Interviewer: The target is a bacterial corrinoid adenosyltransferase.

Target sequence: MKIYTKTGDDGTTGLFSGDRVLKSSLRVEAYGTIDELNSVLGIISSFETENKMKEPVRKIQNLLFNLGSDLATPFHSKMSNKIVRIKNEDIEWLENQIDDYENELPSLKNFILPGGTIISAYFHNARTVCRRAERLAVKLSQEEKLNDVLIKFLNRLSDLLFVMARYANHLAAVEDVKWEK

Starting minibinder: GDEEAVRLLIRYGLEGDVNPEEELLRKEVDFERVFQRLVEIEAEARERGDPEERRAALYGLRRLQAIFDEQH

Computed backbone of the complex, before any changes:
Amino acid sequence: MKIYTKTGDDGTTGLFSGDRVLKSSLRVEAYGTIDELNSVLGIISSFETENKMKEPVRKIQNLLFNLGSDLATPFHSKMSNKIVRIKNEDIEWLENQIDDYENELPSLKNFILPGGTIISAYFHNARTVCRRAERLAVKLSQEEKLNDVLIKFLNRLSDLLFVMARYANHLAAVEDVKWEK
Amino acid sequence: GDEEAVRLLIRYGLEGDVNPEEELLRKEVDFERVFQRLVEIEAEARERGDPEERRAALYGLRRLQAIFDEQH
């Protein structure tokens, strides 16, 4: 359902041509969830000292800003040539990061619960927000044309956040929390 | 059954743009047994030095873990 306010007043956004978008619209909810995810990574960054996850977390935050702009900018918008969109190369970077961390981690043998170190718990929090963003992007894609790679990017990012949560525990010599029946 | 669930998890994990939860929720699968099959597949691939099969099993494991988390 579309709801209009007065067109042409100074407080309007040009995100949808000819329409006002309510803050609860699916598109606004999707990129708002990306913003929330980036805020959780900001919390993680606030706890971090020097380790090999510091630069990747910063890069993920930059990619999430670009992804938010990509989600917020329909292809027909005149703003399309002024933003950076997510590309396949960004997904490849996520996959390479996953592989690199996995090579240093012990094999999973059981289901695990979020926890261990507080940094690991926040990576798991980020993972769950990322999965919510993915579901919102899927729903939005059923109604509007999106950049084809966004959903796969979010899917891989949730994988990377899981692996980084495990890696945070590994660096601290803390075991992942095993699920027990 | 369980072997079909293993194949679905691996395929969807590798593709990354399709959510397998709805298909798995319609099937009666033993999540613990499927998890252990994926653990075995990962271990065998590691022993053989087959990095692509190992990667596929790890994607499947993470997908199953995510489904498990969301059912709690």
């Amino acid at each position: 359902m579309k709801i209009y306010t007065k067109t042409g007043d100074d407080g309007t956004t040009g995100l949808f041509s000819g329409d006002r978008v309510l803050k609860s619209s699916l598109r606004v909810e999707a990129y708002g969830t990306i913003d929330e995810l980036n805020s959780v990574l900001g919390i993680i960054s606030s706890f971090e000292t020097e380790n090999k996850m510091k630069e990747p977390v910063r890069k993920i935050q930059n990619l999430l800003f670009n992804l938010g702009s990509d989600l917020a900018t329909p292809f027909h918008s005149k703003m399309s040539n002024k933003i950076v969109r997510i590309k396949n190369e960004d997904i490849e970077w996520l996959e390479n990061q996953i592989d690199d961390y996995e090579n240093e981690l012990p094999s999973l043998k059981n289901f695990i619960l979020p926890g261990g170190t507080i940094i690991s718990a926040y990576f798991h929090n980020a993972r769950t927000v990322c999965r919510r963003a993915e579901r919102l992007a899927v729903k939005l894609s059923q109604e509007e044309k999106l950049n084809d790679v966004l959903i796969k990017f979010l899917n891989r990012l949730s994988d990377l956040l899981f692996v980084m949560a495990r890696y945070a525990n590994h660096l601290a010599a803390v075991e992942d929390v095993k699920w027990e029946k | 059954g369980d072997e079909e669930a293993v194949r679905l998890l691996i395929r969807y994990g590798l593709e990354g743009d399709v959510n397998p939860e709805e298909e798995l929720l319609r099937k009666e699968v033993d999540f613990e047994r499927v998890f252990q099959r994926l653990v075995e597949i990962e271990a065998e691939a590691r022993e053989r030095g087959d990095p692509e099969e190992r990667r596929a099993a790890l994607y499947g494991l993470r997908r199953l873990q995510a489904i498990f988390d969301e059912q709690h």

All structures and outcomes here are computed predictions, not measurements. How does R54M/F68D fare?

Designer: It underperforms the start in silico. Both mutations sit in binder helix 4. M54 loses the arginine's hydrogen bond to target N103. F68 lies against target F111 and W179, while the small, charged aspartate reaches only F111 and probably suits that aromatic surface poorly.

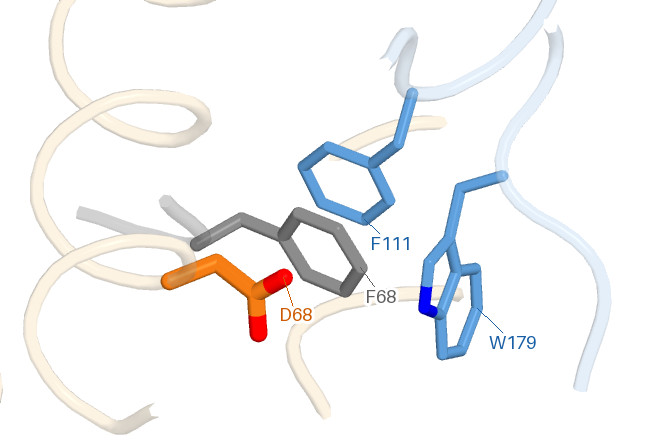
F68D beside target F111 and W179, with the old side chain gray, the new one orange and target residues blue. Each close-up shows one of several predicted models, with close polar atoms joined by dashes; only those that persist from model to model count as bonds in the text.

Interviewer: What about G13S/E21Y/F68M/E70N?

Designer: The modelled interaction gets weaker, so the start stays. M68 keeps both aromatic partners, but S13 in helix 1 loses a backbone hydrogen bond to target R156. Replacing binder E21 and E70 with neutral residues removes their salt bridges to target R131, and that of E70 to R135. This basic patch seems to favor acidic partners.

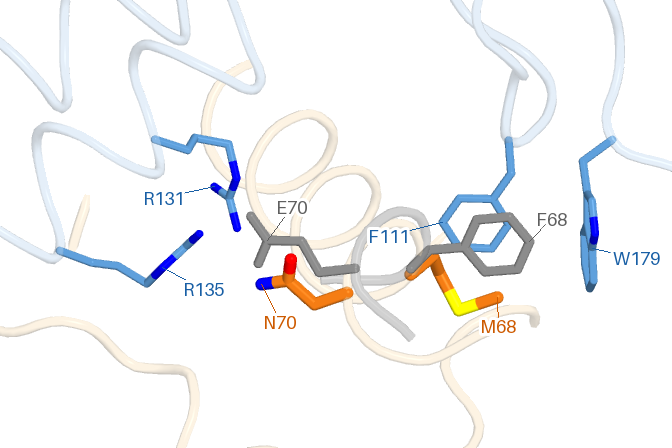
F68M and E70N with target F111, R131, R135 and W179.

Interviewer: And A43E/R48E?

Designer: This outperforms the start in silico and becomes the best design so far, carrying both helix 3 mutations forward. A43 has no steady partner, whereas E43 forms a salt bridge with target K109. Position 48 makes no lasting contact either way, so the new bridge is the likelier cause, though it isn't tested alone.

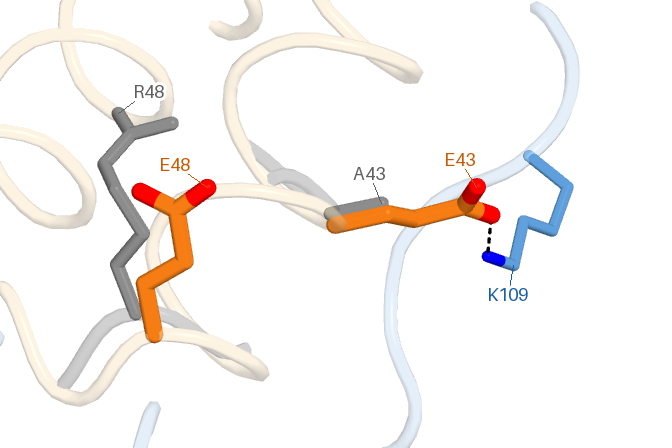
A43E and R48E with target K109.

Interviewer: On that background, what does Y59E/R62K/L64A/F68L do?

Designer: It is computed to be strongly unfavorable. Binder Y59 rests against target R156 and D159, and glutamate there puts a negative charge near target E102 and D159, probably repelling them. K62 keeps the arginine's salt bridge to target E102 but loses the one to D159, along with contact with V163. A64 hardly reaches target F111, while L68 retains its aromatic neighbors.

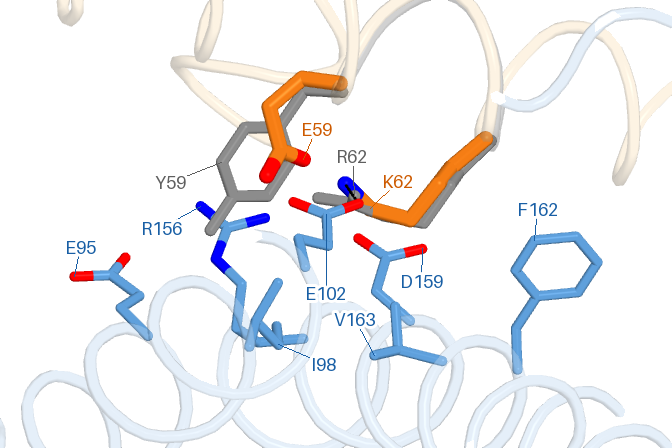
R62K and Y59E among target residues including E102, R156, D159 and V163.

Interviewer: How does E42Y/E70F compare?

Designer: It underperforms the best design so far by a wide margin in silico. In helix 3, Y42 leans on target S107 without the glutamate's hydrogen bond. F70 gives up the salt bridges to target R131 and R135 and finds no steady replacement. Aromatic rings appear to be poor substitutes at these polar sites.

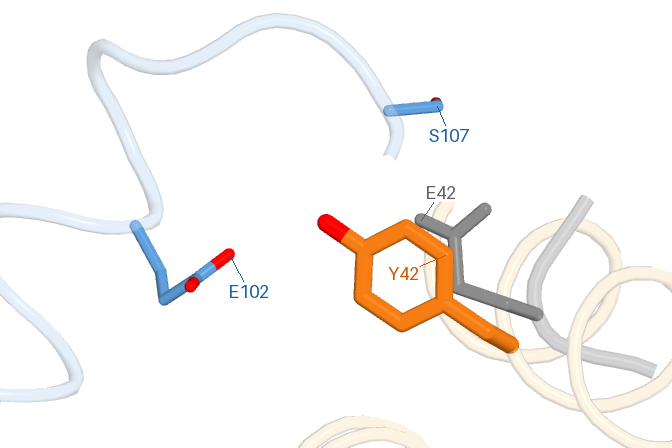
E42Y with target E102 and S107.

Interviewer: What happens with L14I/E43D/L64R/A66G?

Designer: The modelled interaction gets much weaker, which the contacts explain only partly. I14, D43 and R64 keep their respective target partners, R156, K109 and F111. G66 loses most of the alanine's contact with target R131. Glycine may also loosen helix 4, and arginine may suit the surface of F111 less well than leucine does.

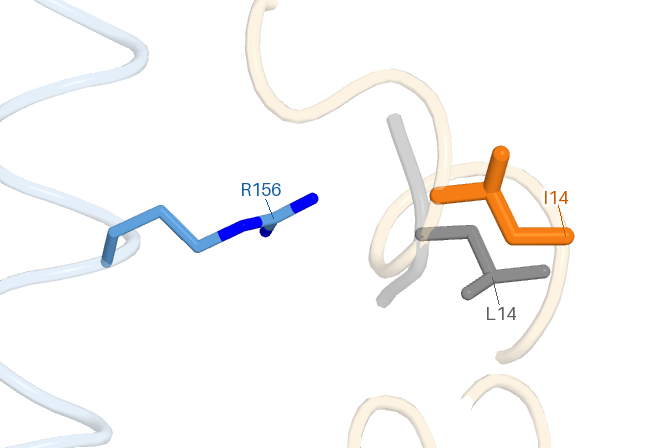
L14I beside target R156.

Interviewer: And L14I/P20A/F35Y/E42D?

Designer: That set is expected to hurt considerably. Y35 in helix 3 gains a hydrogen bond to the backbone of target N110 but loses contact with L108. D42 no longer hydrogen-bonds to target S107, plausibly because it is too short. I14 keeps its backbone bond, and position 20 stays off the interface.

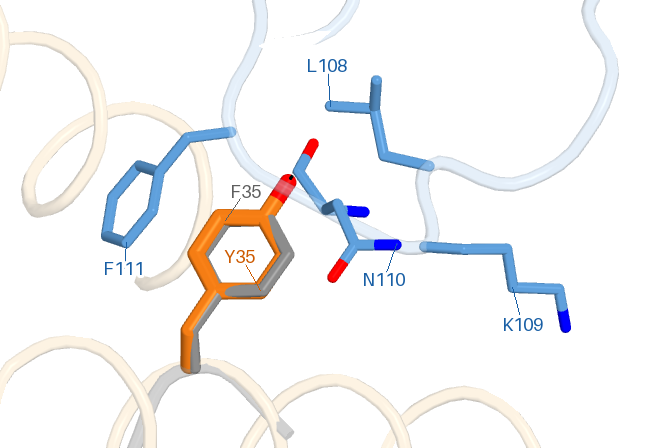
F35Y with target L108, K109, N110 and F111.

Interviewer: What comes of F31E/F35L/L58M/R63E?

Designer: It underperforms in silico. L35 holds on to target N110 and F111 but loses L108 and K109, suggesting that this loop needs a broader side chain. E31 still meets target F111, now with a charged group, and M58 stays against target E102. E63 loses the arginine's hydrogen bond to target N155 and only grazes R131.

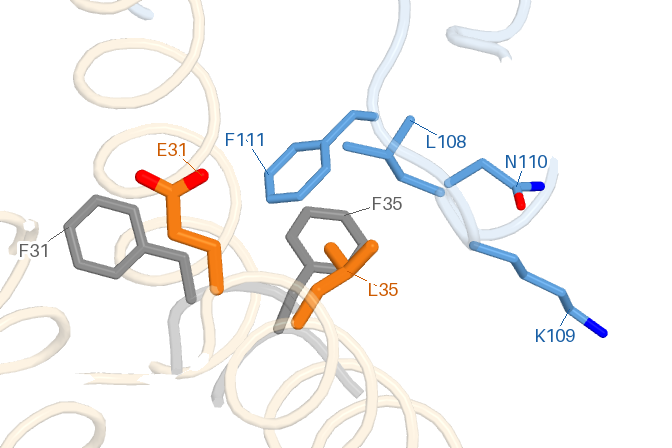
F35L and F31E with target L108, K109, N110 and F111.

Interviewer: How about F31L/F68V?

Designer: The pair is computed to be unfavorable. L31 in helix 3 scarcely reaches target F111, and V68 keeps F111 but loses target W179. Both remain hydrophobic, so size and shape probably matter here. The backbone bonds from binder G13 and L14 to target R156 also give way to one from G16.

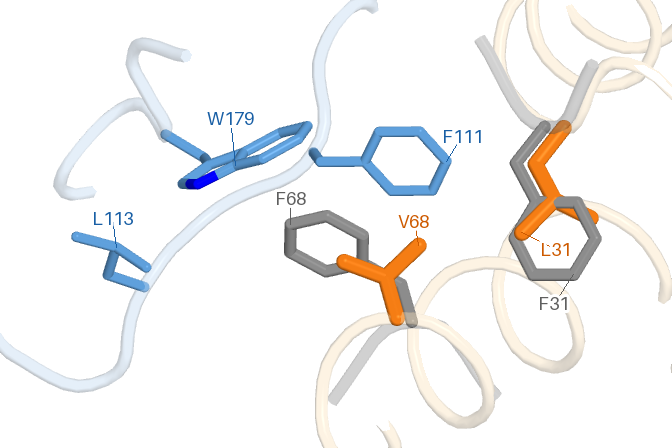
F68V and F31L with target F111, L113 and W179.

Interviewer: What does E32W/R63E give?

Designer: A much weaker modelled interaction. W32 in helix 3 lies against target N110, F111 and K181, but lacks the glutamate's salt bridge to K181 and its contact with W179. E63 turns a like-charge pairing with target R131 into a salt bridge. That looks useful, so I suspect the tryptophan, although the effects aren't separated.

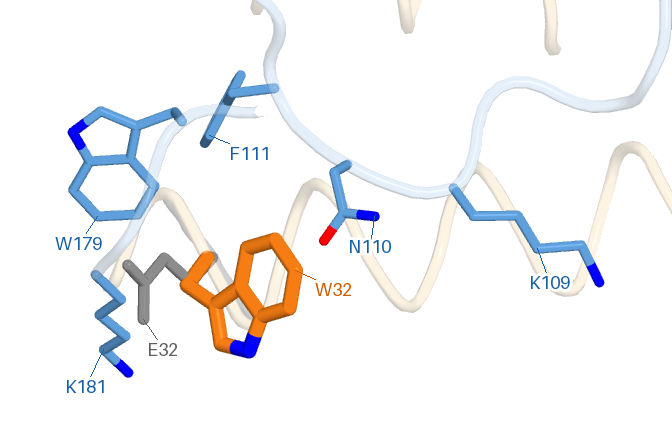
E32W among target residues including N110, F111, W179 and K181.

Interviewer: And L64I/F68Y?

Designer: It underperforms badly in silico, and the local contacts don't say why. I64 still meets target F111, while Y68 keeps both aromatic partners and adds contact with target L113 and a hydrogen bond to W179. Farther away, binder G13 and L14 lose their backbone bonds to target R156, and binder V18 leaves target V138, so the binder may sit differently.

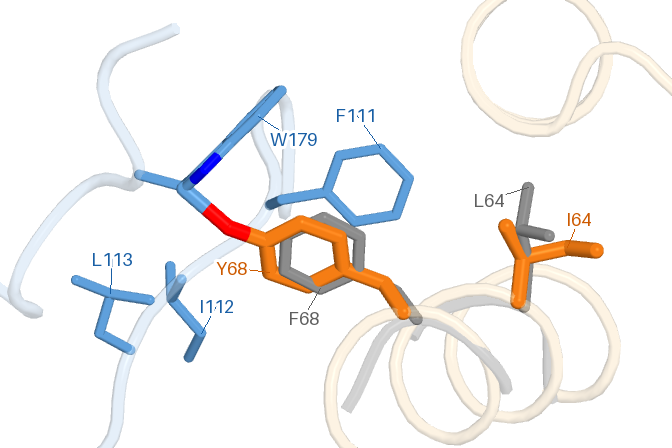
F68Y and L64I with target F111, I112, L113 and W179.

Interviewer: What is the prediction for G13W/F31Y?

Designer: These mutations are expected to hurt substantially. W13 has no steady target contact, and the backbone bonds from binder positions 13 and 14 to target R156 disappear. Serine at 13 also loses its bond, so glycine may permit a close approach that side chains prevent. Y31 only brushes target F111.

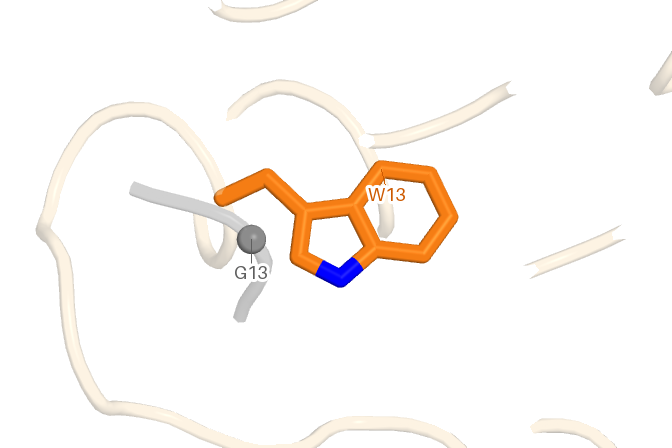
G13W, with the old binder laid onto the new pose and no target residue near enough to draw.

Interviewer: How does F35S/R46A do?

Designer: The modelled interaction weakens. Both mutations shorten helix 3 side chains facing a target loop. S35 retains target F111 but loses L108, K109 and N110, and A46 cannot make the arginine's hydrogen bond to target S107. Either loss could contribute.

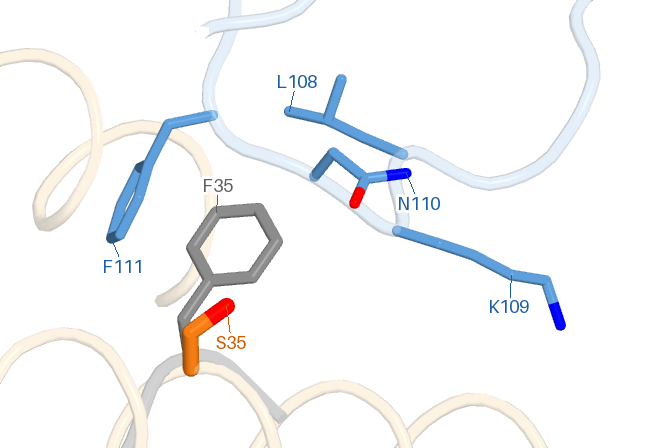
F35S with target L108, K109, N110 and F111.

Interviewer: What about R46K/Y59P/R62K/E70F?

Designer: It is computed to be highly unfavorable. The binder cannot be placed reliably on the target, so there are no new contacts to interpret. Proline may disrupt helix 4, and the design also replaces the residues that bridge to target E102, D159, R131 and R135.

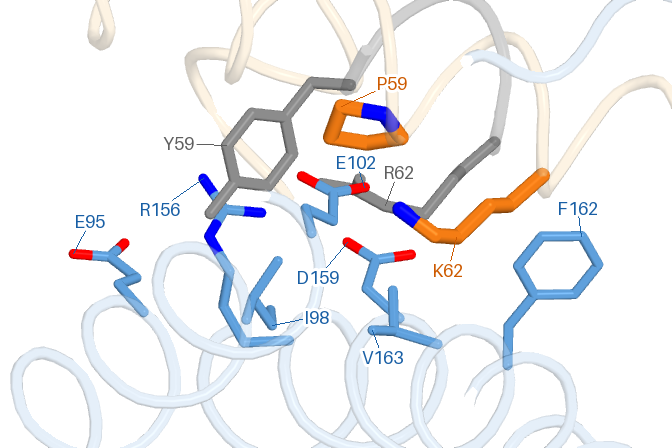
R62K and Y59P with target residues including E102, R156, D159 and F162.

Interviewer: And G16I/E70N?

Designer: This underperforms heavily in silico. G16, in a binder loop, lightly touches the target, whereas isoleucine presses against target K152 and R156, and nearby binder L14 loses its backbone bond to R156. The added bulk may displace that segment. N70 again lacks the salt bridges to target R131 and R135.

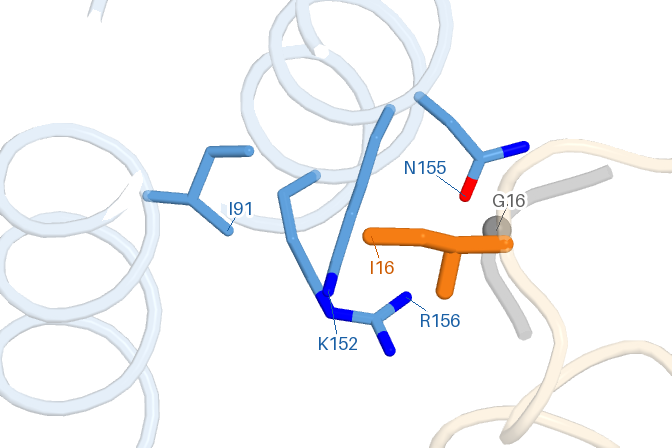
G16I with target I91, K152, N155 and R156.

Interviewer: What happens with L58R/R63E/Q65N/D69L?

Designer: The modelled interaction gets stronger, making this the best design so far. All four mutations lie in helix 4. R58 adds a salt bridge to target E102 while staying in close contact with it. E63 gives up a hydrogen bond to target N155 but pairs with R131, where arginine brings a like charge. N65 preserves the glutamine's contacts with target F111 and F162 and its bond to the I112 backbone. L69 trades a salt bridge with target R127 for hydrophobic contact with L113 and P114. Binder Y12 also gains hydrogen bonds to target N155 and R156.

Better charge matching and added nonpolar contact are plausible reasons, but no single mutation can take the credit. R63E also appears in two designs that underperform.

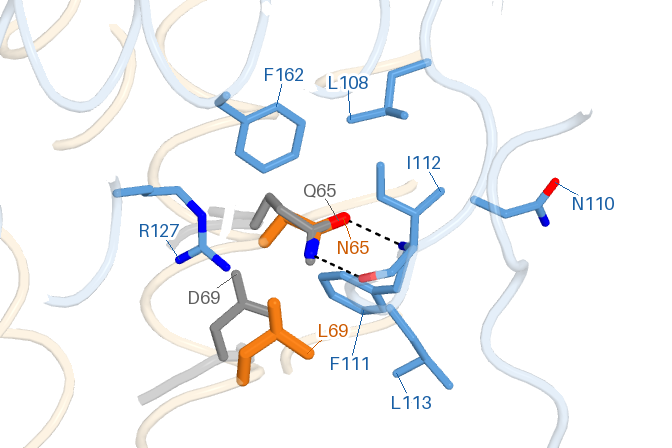
Q65N and D69L among target residues including F111, I112, L113, R127 and F162.

Interviewer: Which design is best overall?

Designer: The one carrying A43E/R48E/L58R/R63E/Q65N/D69L. It outperforms the start in silico, and its interface is predicted with confidence.

Final sequence: GDEEAVRLLIRYGLEGDVNPEEELLRKEVDFERVFQRLVEIEEEAREEGDPEERRAARYGLRELNAIFLEQH

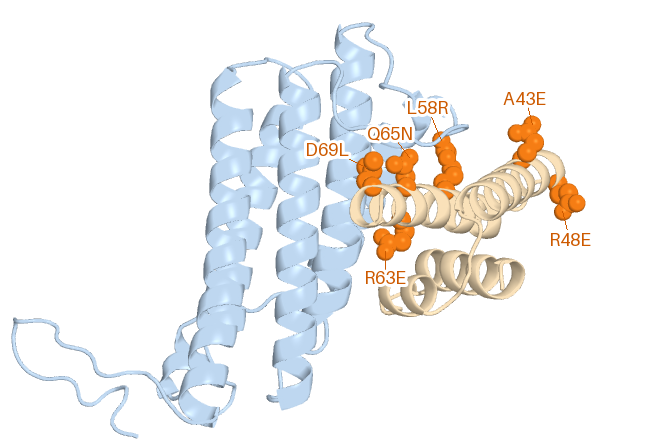
The whole final complex, with the target pale blue, the binder pale orange and side chains that differ from the start as orange spheres.

Interviewer: What does this target want from a binder?

Designer: The predictions favor a hydrophobic cluster around target F111, built from binder F31, F35, L64 and F68, with L69 extending it to target L113 and P114. An amide at binder position 65 bonds to the backbone of that target loop, while binder Y59 covers target I98, R156 and D159.

Around this, they favor complementary charges: binder arginines at 55, 58 and 62 facing target D99, E102 and D159, and glutamates at 21, 63 and 70 facing target R131 and R135. Binder glutamates at 32, 42 and 43 meet target K181, S107 and K109, respectively.

Because the mutations come in groups, the cautions are inferences. The predictions favor keeping binder glycines 13 and 16 and keeping proline and glycine out of the contact face of helix 4. They disfavor neutralizing E70, placing an acid at 59, or replacing the phenylalanines at 31, 35 and 68, even with a tyrosine that adds a hydrogen bond.